This lesson follows an antibody Fv, made of a VH and a VL domain, as changes are tried on it one after another. Its target is Mediator of RNA polymerase II transcription subunit 31, from a fungus of uncertain placement (Fungi incertae sedis). Mediator is the large complex that helps relay signals from transcription factors to RNA polymerase II. Every structure here is a computer model, and every binding outcome is a prediction scored from such models, not a measurement.

Target sequence: MSEAIVPDSSMLSDSATQKTEPLNGMQEDKLAKERFEVELEFVQCLANPWYINFLAQQGYFDQPAFVNYLKYLRYWQKPEYARFVVYPNALAFLDLLQYQSFRDEMKKVEKATWVHEQQYFHWRWPNLQPQEE

Starting design: VH: DVQLQESGPSLVKPSQTLSLTCSVTGDSDDDPFRSWIRKFPGNRLEYMGYVILGGMTFYNPSLKSRISITRDTSKNQYYLDLNSVTTEDTATYYCANGSGDYWGQGTLVTVSA VL: DIVLTQSPATLSVTPGNSVSLSCRASQSVSNYLHWYQQKSHESPRLLIKFASKLVSGIPSRFSGSGSGTDFTLSINSVETEDFGMYFCQQDLTEPYTFGGGTKLEIK

Modelled complex:
Amino acid sequence: MSEAIVPDSSMLSDSATQKTEPLNGMQEDKLAKERFEVELEFVQCLANPWYINFLAQQGYFDQPAFVNYLKYLRYWQKPEYARFVVYPNALAFLDLLQYQSFRDEMKKVEKATWVHEQQYFHWRWPNLQPQEE
Amino acid sequence: DVQLQESGPSLVKPSQTLSLTCSVTGDSDDDPFRSWIRKFPGNRLEYMGYVILGGMTFYNPSLKSRISITRDTSKNQYYLDLNSVTTEDTATYYCANGSGDYWGQGTLVTVSA
Amino acid sequence: DIVLTQSPATLSVTPGNSVSLSCRASQSVSNYLHWYQQKSHESPRLLIKFASKLVSGIPSRFSGSGSGTDFTLSINSVETEDFGMYFCQQDLTEPYTFGGGTKLEIK
């Protein structure tokens, strides 16, 4: 599972596909569609606390460019983009990932496990939450 | 700068629910964790639990069936409810942020008949 | 639960002397060990985070060392305002736990 997509700004800006014919509008549409699909897939991976734990432990959150990328991806929270997000908790985690203290906490495997367990009960049985009284 | 302040009753009868409020003033959006800690007579500290922005919680297993921590972001407040208290719950209660940089002044709650 | 054992329970010192306070964990907490000071009628004050990182605004006479299970808080040339309680706290494994404290008092 650690081999899930990890966007790289160099890969997004100058992919292995060579730009030998720069003038075609259909080629620009294909690149824009590919970018949309890659970013959507990455945002949806953020619904998985184990993937977030992987990112934290591999040092991605220590890279300012990556943190700025997470900030950029907040455009998926706008209604016109959010409708494509299958896992709505992905957007909740994207909000939490804007905080350094949350990124630091997700380095702990036990925390990722706890977050996963909390999501499982809320997501699977939303009307069976524990009594708080 | 951020300031936290506990409020609530100083005396609670056994078997009742202890309810406390932490009011947060100033702008501290750098820490989505909000915690409660208590200090017993004799200088023993116990970490009670926390709530994260978005509502997820952790509770110390010693308190899990009795404790509830909630937050209201529109009021910039979060709350502790501790059910079925006994005299062993007499302590000074603190609210704090997750990193421990900011603590409330603490409020002494005595549980007695 | 991870037990943090602090020693000594009480440490008497003449101002100007240096001291070391011990915290031992029942299992490894890596560097997720923090030190607090608490004076009478005050809230705890974070001094050292992650075993050795001095918190902004804390005097440089405070320092921390150790990792895993054995940790030390050192105070070089104790001043009169340093007297009070000192607690270690771990936040690697939930539930987070505190040590029993060391009281630093004037000799």
């Amino acid at each position: 599972m650690s081999e899930a997509i990890v966007p790289d700004s160099s890969m997004l800006s100058d992919s292995a596909t060579q730009k030998t014919e720069p003038l075609n509008g259909m080629q620009e549409d294909k690149l824009a569609k590919e970018r949309f699909e890659v970013e959507l897939e990455f945002v949806q991976c953020l619904a998985n606390p184990w993937y977030i734990n992987f990112l934290a432990q591999q040092g991605y959150f220590d890279q300012p460019a990556f943190v700025n990328y997470l900030k950029y991806l907040r455009y998926w929270q706008k209604p016109e983009y959010a409708r494509f997000v299958v896992y709505p908790n992905a957007l909740a985690f994207l909000d939490l990932l804007q905080y350094q203290s949350f990124r630091d906490e997700m380095k702990k495997v036990e925390k990722a496990t706890w977050v996963h367990e909390q999501q499982y009960f809320h997501w699977r049985w939303p009307n069976l939450q524990p009594q708080e009284e | 700068d951020v300031q936290l302040q506990e409020s609530g009753p100083s005396l609670v009868k056994p078997s009742q629910t202890l309810s406390l409020t932490c009011s947060v003033t100033g702008d501290s959006d750098d820490d989505p964790f909000r915690s409660w800690i208590r200090k017993f007579p004799g200088n023993r500290l116990e970490y009670m639990g926390y709530v994260i922005l978005g509502g997820m919680t952790f509770y110390n297993p010693s308190l899990k069936s009795r404790i509830s921590i909630t937050r209201d972001t529109s009021k910039n407040q979060y709350y502790l409810d501790l059910n079925s208290v006994t005299t062993e719950d007499t302590a000074t209660y603190y609210c704090a942020n997750g990193s421990g940089d900011y603590w409330g002044q603490g409020t002494l709650v005595t549980v007695s008949a | 639960d991870i037990v943090l054992t602090q020693s000594p329970a009480t440490l008497s010192v003449t101002p100007g002397n240096s001291v070391s306070l011990s915290c031992r964990a029942s299992q490894s907490v890596s560097n997720y060990l923090h030190w607090y000071q608490q004076k009478s009628h005050e809230s705890p004050r974070l001094l050292i985070k992650f075993a050795s990182k001095l918190v902004s605004g804390i005097p440089s006479r405070f320092s921390g060392s150790g990792s895993g299970t054995d940790f030390t808080l050192s105070i070089n040339s104790v001043e009169t305002e340093d007297f009070g309680m000192y607690f270690c706290q771990q936040d690697l494994t939930e539930p987070y736990t505190f040590g029993g404290g060391t009281k630093l008092e004037i000799k």

Residues are numbered sequentially along each chain, not by an antibody numbering scheme.

How does the starting design sit? In the model, it covers a helical stretch of the target running roughly from Leu96 to Gln118, along with the loop residues Tyr99 and Lys108. This surface mixes greasy and aromatic residues (Leu96, Tyr99, Phe102, Trp114) with acids (Asp104, Glu105, Glu110) and lysines (Lys108, Lys111).

VH supplies most of the greasy contact. Pro32 rests on target Leu96 and Tyr99, Phe33 on Phe102 and Glu105, Ile52 on Leu96, Leu53 on Tyr99, Met56 on Val115, and Phe58 on Trp114. VH Tyr50 hydrogen-bonds to Lys111, and the backbone of Thr57 to Trp114.

VL works mostly on the charged residues. Tyr32 lies against target Lys108. Asp91 forms a salt bridge with Lys108 but also sits near the like-charged Glu105. Glu94 pairs with Lys111, and Tyr96 hydrogen-bonds to Glu105 and Lys111.

This design is the first template. A candidate replaces it only if it is predicted to bind better. Try to answer each question before reading on.

## VH Asp30 to Asn

Should you expect changing VH Asp30 to Asn to leave binding to the target intact, or to change it? Change it, for the worse, according to the prediction. The template stays as it is.

Asp30 is in CDR-H1, where it makes only slight contact with target Tyr99 and Ser101. With Asn there, the model no longer places the residue dependably. Asn is close to Asp in size but carries no charge, so the lost negative charge may matter. The contacts show no partner for that charge, however, and leave the result largely unexplained.

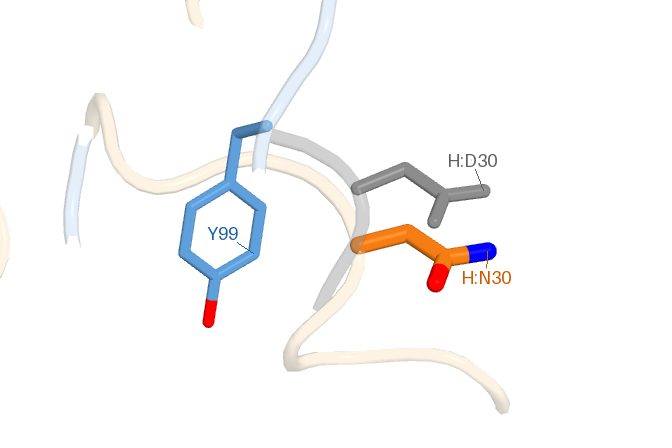
Close-up of VH Asp30 to Asn, with the old side chain in gray, the new one in orange and target Tyr99 in blue. Each close-up shows one of several predicted models, with close polar atoms joined by dashes; only those that persist from model to model count as bonds in the text.

## VH Phe58 to Leu

True or false: the candidate with VH Phe58 changed to Leu binds the target less tightly than the template does. False; the two are predicted to bind about equally, and the template keeps Phe58.

This CDR-H2 residue lies against target Trp114 before and after the change. Both side chains are greasy, so either one can probably cover the tryptophan.

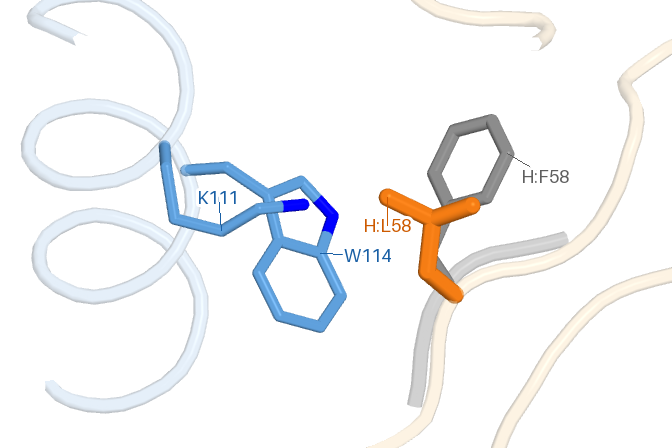
Close-up of VH Phe58 to Leu, with target Lys111 and Trp114.

## VH Phe33 to Leu

With VH Phe33 changed to Leu, does the binder hold the target more or less avidly? Less avidly, the prediction says, so Phe33 stays.

In the template, this CDR-H1 phenylalanine nestles against target Phe102 and Glu105. With Leu, the model gives no dependable placement at this position. Leu is still greasy but has no aromatic ring, which suggests that the ring matters beside Phe102.

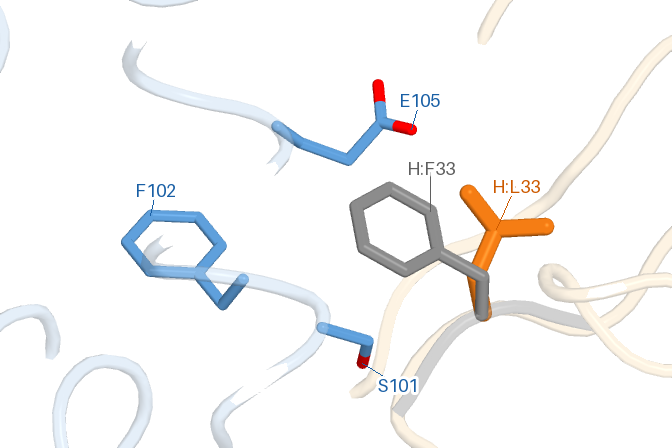
Close-up of VH Phe33 to Leu, the variant laid onto the earlier design's pose, with target Ser101, Phe102 and Glu105.

## VH Phe58 to Arg

Compare the candidate carrying VH Phe58 to Arg with the template: which binds the target more tightly? The candidate, by prediction. Arg58 is carried forward into a new template.

Arg58 still covers target Trp114, as Phe58 did, and adds a salt bridge with Glu110. It also comes near Lys111, which has the same charge. Elsewhere, VH Leu53 now reaches Leu96, while VL Glu94 comes close to Glu110, another pairing of like charges. The likely gain is the attraction between Arg58 and Glu110, added without giving up the tryptophan.

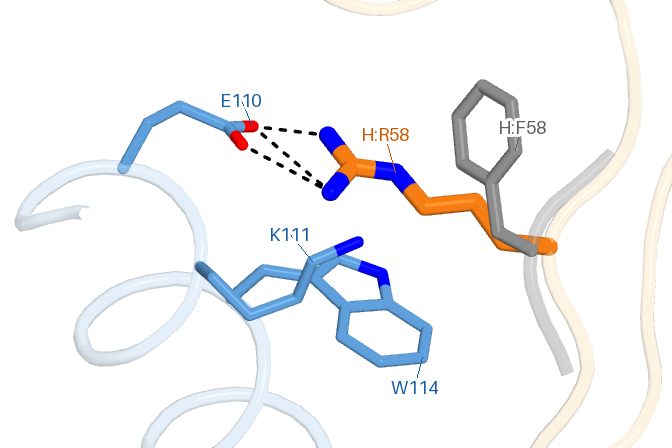
Close-up of VH Phe58 to Arg, with target Glu110, Lys111 and Trp114.

## VH Asp30 to Tyr

Should you expect VH Asp30 to Tyr to leave binding intact, or to change it? Change it, for the worse, in the model's estimate. Asp30 remains in the template.

Tyr is far larger than Asp, yet it makes the same slight contact with target Tyr99. The added bulk therefore brings no visible new grip. As with Asn, the negative charge is gone, but the contacts do not show why that should cost binding.

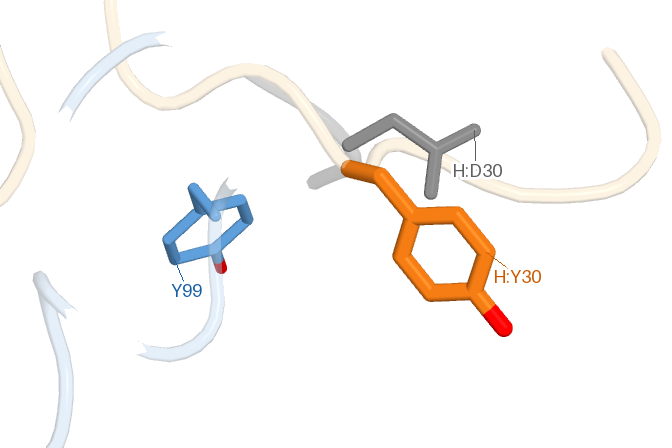
Close-up of VH Asp30 to Tyr, with target Tyr99.

## VL Leu92 to Tyr with VL Tyr96 to Trp

True or false: the candidate with VL Leu92 changed to Tyr and VL Tyr96 changed to Trp binds the target less tightly than the template does. True; it is predicted to bind less tightly, and neither change is kept.

Both residues are in CDR-L3. Position 92 touches target Lys108 only lightly, whether it is Leu or Tyr. At position 96, the hydrogen bonds from Tyr to Glu105 and Lys111 give way to light contact with Glu105, Lys108 and Lys111. The neighboring VL Asp91 also loses its salt bridge with Lys108. Losing these polar links probably hurts, but the two changes came together, so neither can be blamed alone.

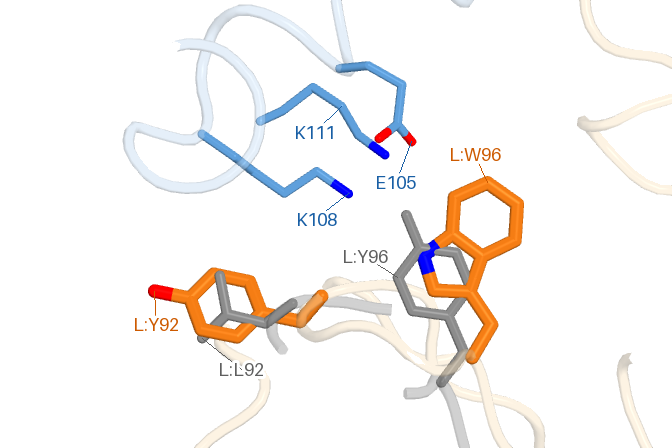
Close-up of VL Leu92 to Tyr and VL Tyr96 to Trp, with target Glu105, Lys108 and Lys111.

## VH Pro32 to Val

After VH Pro32 changes to Val, does the binder hold the target more or less avidly? Apparently neither; predicted binding looks unchanged, and Pro32 stays.

In CDR-H1, Pro32 rests on target Leu96 and Tyr99. Val32 keeps Tyr99, loses Leu96, and gains a hydrogen bond from its backbone to Ser101. Meanwhile, the neighboring VH Asp31 loses its own hydrogen bond to Ser101. One polar contact replaces another, which may be why the balance barely moves.

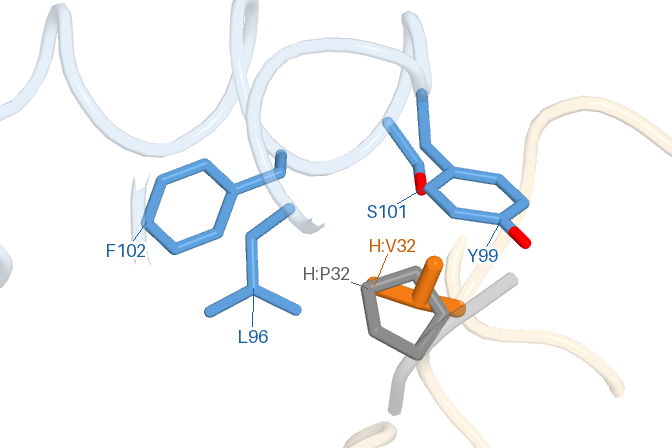
Close-up of VH Pro32 to Val, with target Leu96, Tyr99, Ser101 and Phe102.

## VH Asp29 to Tyr with VH Tyr50 to Ile

Compare the candidate carrying VH Asp29 to Tyr and VH Tyr50 to Ile with the template: which binds the target more tightly? The template, and by a large predicted margin. Both original residues stay.

Asp29, in CDR-H1, only grazes target Tyr99. Tyr50, in CDR-H2, hydrogen-bonds to Lys111, which Ile cannot do with its purely greasy side chain. The model places neither new residue dependably. The lost hydrogen bond is a plausible part of the cost, but the pair cannot be separated.

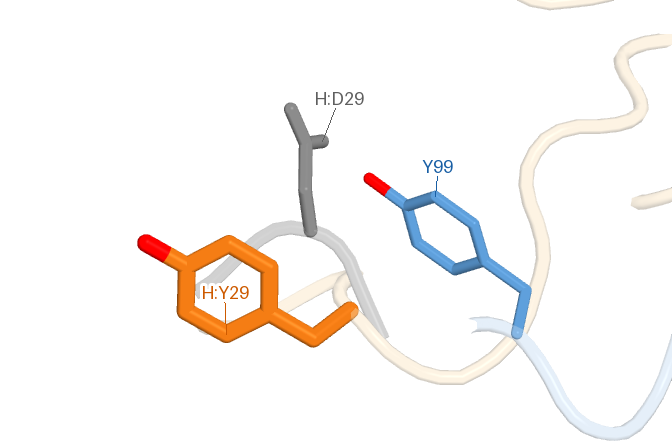
Close-up of VH Asp29 to Tyr, with target Tyr99.

## VH Phe33 to Met

Should you expect VH Phe33 to Met to leave binding intact, or to change it? Change it, and much for the worse, the prediction says. Phe33 stays again.

The contacts with target Phe102 and Glu105 are no longer modelled dependably. Met, like Leu, is greasy but not aromatic, so this result again suggests that position 33 needs a ring and not just any greasy side chain.

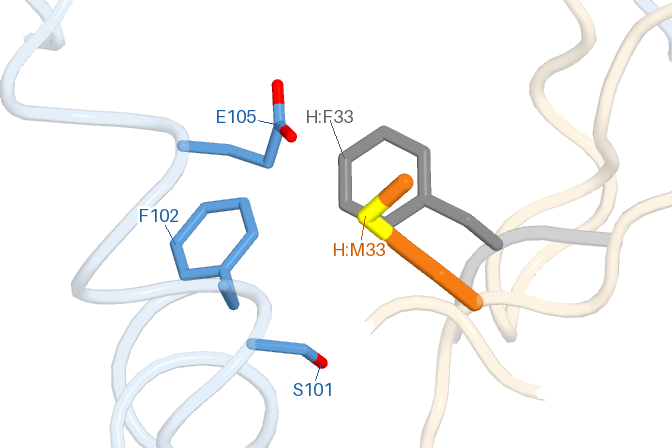
Close-up of VH Phe33 to Met, with target Ser101, Phe102 and Glu105.

## VH Arg58 to Met with VL Tyr32 to Glu

True or false: the candidate with VH Arg58 changed to Met and VL Tyr32 changed to Glu binds the target less tightly than the template does. True; it is predicted to bind far less tightly, and both changes are dropped.

Met58 cannot form the salt bridge that Arg58 makes with target Glu110. In CDR-L1, Tyr32 lies against Lys108. Glu might seem a good match for that lysine by charge, yet the model finds no dependable placement for it, or for Met58. The loss belongs to the pair, with no way to divide it.

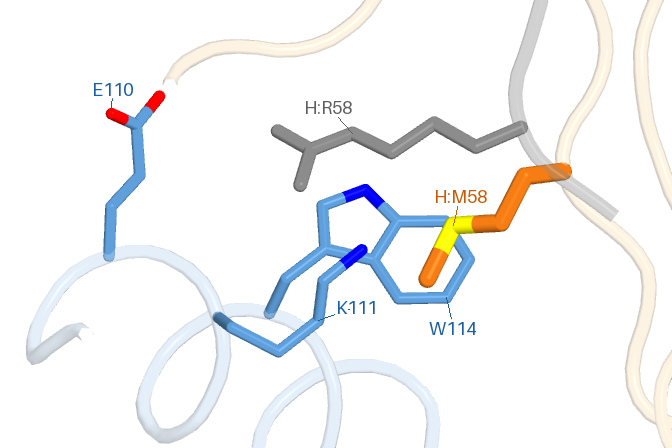
Close-up of VH Arg58 to Met, with target Glu110, Lys111 and Trp114.

## VL Asp91 to Tyr

With VL Asp91 changed to Tyr, does the binder hold the target more or less avidly? More avidly, by prediction. Tyr91 joins Arg58 in the new template.

The change gives up a salt bridge with target Lys108, which may look like a poor trade. But Asp91 also sat near Glu105, where like charges repel. Tyr91 keeps the backbone hydrogen bond to Lys108, and VL Tyr96 gains one to the same lysine. Relief from the repulsion is a likely contributor.

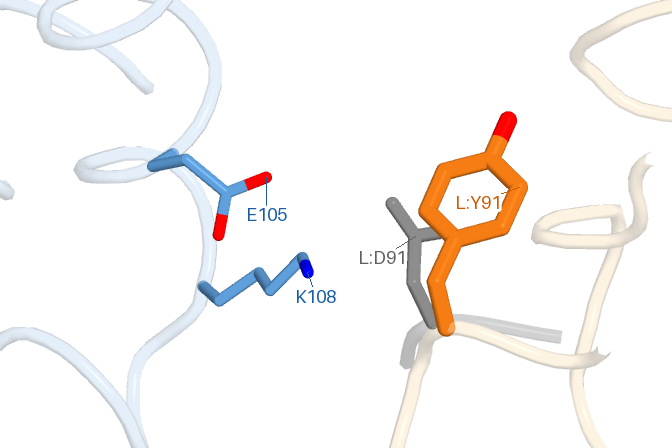
Close-up of VL Asp91 to Tyr, with target Glu105 and Lys108.

## VL Glu94 to Asn

Compare the candidate carrying VL Glu94 to Asn with the template: which binds the target more tightly? Neither; they are predicted to be equivalent, and Glu94 stays for now.

In CDR-L3, Glu94 pairs with target Lys111 but sits near the like-charged Glu110. Asn94 has no charge and touches Glu110 only lightly. An attraction and a repulsion vanish together, so they may roughly cancel.

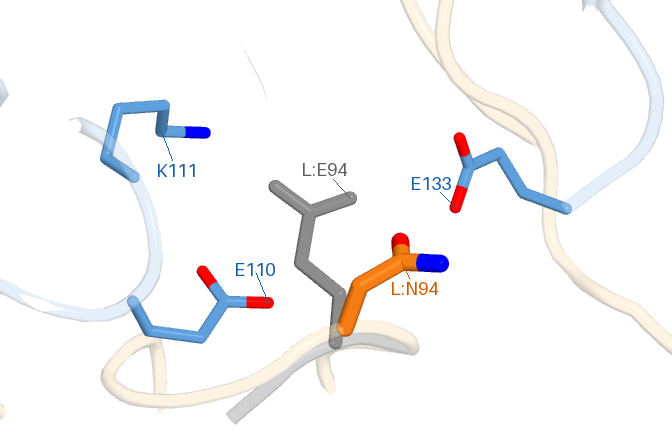
Close-up of VL Glu94 to Asn, with target Glu110, Lys111 and Glu133.

## VH Leu53 to Gly with VH Tyr59 to Ala

Should you expect VH Leu53 to Gly together with VH Tyr59 to Ala to leave binding intact, or to change it? Change it, for the worse, the model predicts. The template keeps Leu53 and Tyr59.

Leu53, in CDR-H2, rests on target Tyr99. Gly has no side chain to do that and only brushes Leu96. Tyr59 has no steady contact with the target, and Ala59 grazes Glu132. The lost greasy contact at position 53 is the more visible cost, though the two changes were not tested apart.

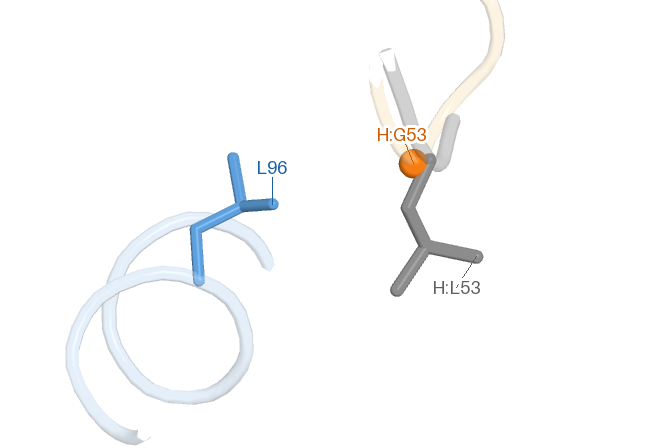
Close-up of VH Leu53 to Gly, the old binder laid onto the new pose, with target Leu96.

## VH Asp30 to Leu

True or false: the candidate with VH Asp30 changed to Leu binds the target less tightly than the template does. True; predicted binding is far weaker, and Asp30 stays.

The slight contacts with target Tyr99 and Ser101 are replaced by an undependable placement. Asn, Tyr and Leu differ in size and greasiness, but all lack the negative charge of Asp. That shared feature is suggestive, though the contacts still show no reason for it.

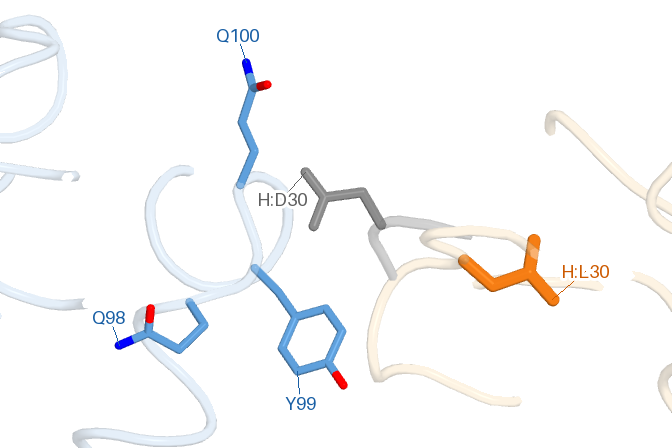
Close-up of VH Asp30 to Leu, the variant laid onto the earlier design's pose, with target Gln98, Tyr99 and Gln100.

## VH Ile52 to Val with VL Glu94 to Asn

After VH Ile52 changes to Val and VL Glu94 to Asn, does the binder hold the target more or less avidly? More avidly, it is predicted. Both changes enter the template, alongside Arg58 and Tyr91.

In CDR-H2, Ile52 rests on target Trp114 in the previous template, while the slightly smaller Val52 rests on Leu96. Asn94 now makes a backbone hydrogen bond to Glu110, and VL Thr93 settles against that same residue. Asn94 alone left predicted binding level, so the gain may come from Val52 or from the combination. Val52 was never tried by itself.

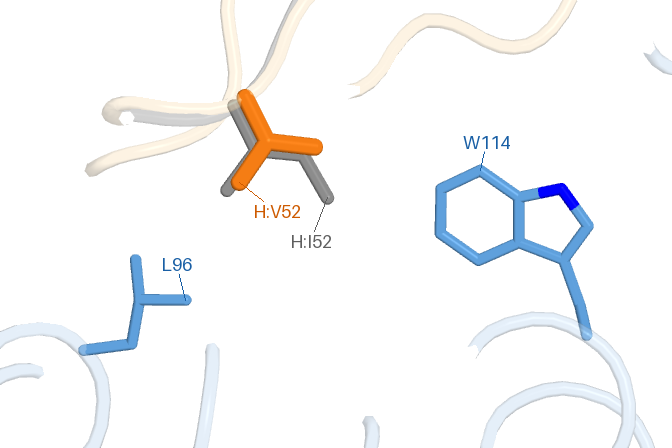
Close-up of VH Ile52 to Val, with target Leu96 and Trp114.

## VH Met56 to Tyr

Compare the candidate carrying VH Met56 to Tyr with the template: which binds the target more tightly? The template, by a wide predicted margin, so Met56 stays.

Met56, in CDR-H2, lies against target Trp114 and Gln118. Tyr56 finds no steady contact, and VL Asn94 loses its backbone hydrogen bond to Glu110. The bulkier ring probably fits poorly here.

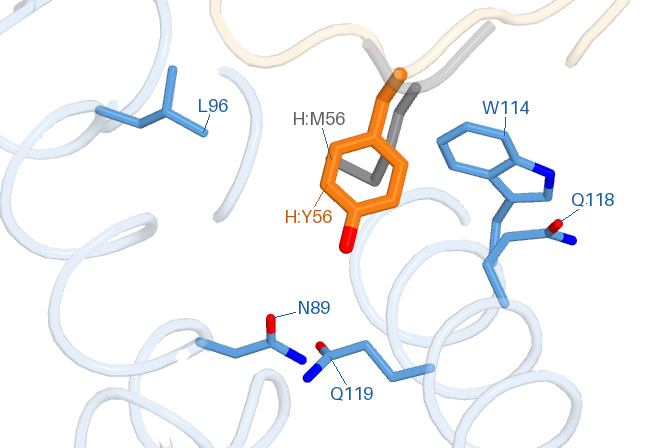
Close-up of VH Met56 to Tyr, with target Asn89, Leu96, Trp114, Gln118 and Gln119.

## VH Phe33 to Asp

Should you expect VH Phe33 to Asp to leave binding intact, or to change it? Change it, and much for the worse, by prediction. Phe33 is retained.

Asp33 does gain a salt bridge with target Lys111. Around it, VH Asp30 gains a backbone hydrogen bond to Ser101, VH Asp31 rests on Ser101, and Arg58 moves out of Lys111's range. Against these, the contacts with Phe102 and Glu105 disappear, as does VL Tyr96's hydrogen bond to Lys111. The new salt bridge apparently cannot make up for the lost aromatic contact.

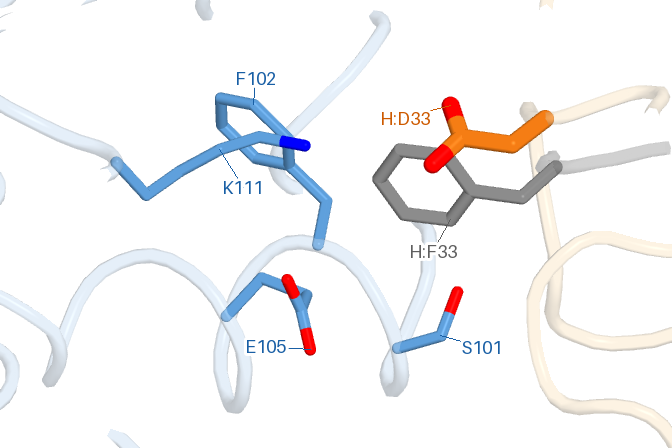
Close-up of VH Phe33 to Asp, with target Ser101, Phe102, Glu105 and Lys111.

## The design that remains

The overall best is the last template, with four changes from the start: VH Ile52 to Val, VH Phe58 to Arg, VL Asp91 to Tyr and VL Glu94 to Asn. It is predicted to bind far better than the starting design, and its interface is modelled with confidence.

Final design: VH: DVQLQESGPSLVKPSQTLSLTCSVTGDSDDDPFRSWIRKFPGNRLEYMGYVVLGGMTRYNPSLKSRISITRDTSKNQYYLDLNSVTTEDTATYYCANGSGDYWGQGTLVTVSA VL: DIVLTQSPATLSVTPGNSVSLSCRASQSVSNYLHWYQQKSHESPRLLIKFASKLVSGIPSRFSGSGSGTDFTLSINSVETEDFGMYFCQQYLTNPYTFGGGTKLEIK

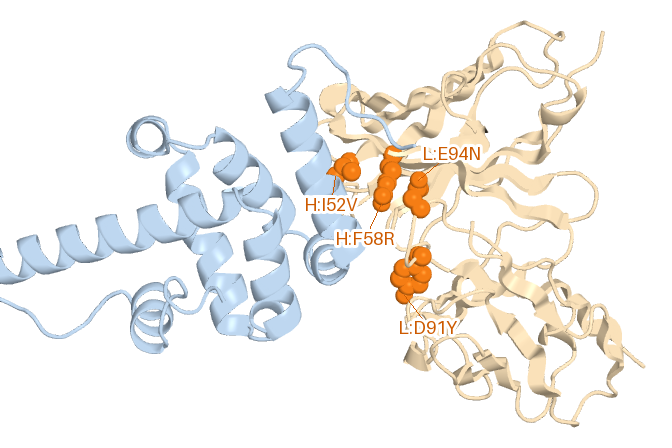
The whole final complex, with the target in pale blue, the binder in pale orange and the side chains that differ from the start as orange spheres.

## What this target wants from a binder

The predictions favor a greasy, well-fitted VH surface with charges placed selectively around it. VH position 33 should be aromatic: Leu, Met and Asp all fared worse than Phe against target Phe102 and Glu105. Position 56 favors the flexible Met over Tyr beside Trp114 and Gln118. Position 53 probably wants a greasy side chain for Tyr99, though Gly was tried only alongside another change. Position 32 tolerates either Pro or Val.

At VH position 58, a greasy residue can cover Trp114, but Arg does so and also pairs with Glu110. Tyr50 is worth keeping for its hydrogen bond to Lys111, with the caution that its replacement was tested only in a pair. Asp30 is best left alone, even though its contacts do not explain why.

On VL, Tyr96 offers hydrogen bonds to Glu105, Lys108 and Lys111, and Tyr32 covers Lys108; both were changed only in pairs, so their separate worth is less certain. Position 91 favors Tyr over Asp, which sits too near Glu105. Position 94 accepts Asn in place of Glu, and did best alongside VH Val52.

What should you avoid? Acidic side chains near Glu105 or Glu110, even when a lysine is within reach, and any new salt bridge bought by giving up aromatic contact with Phe102.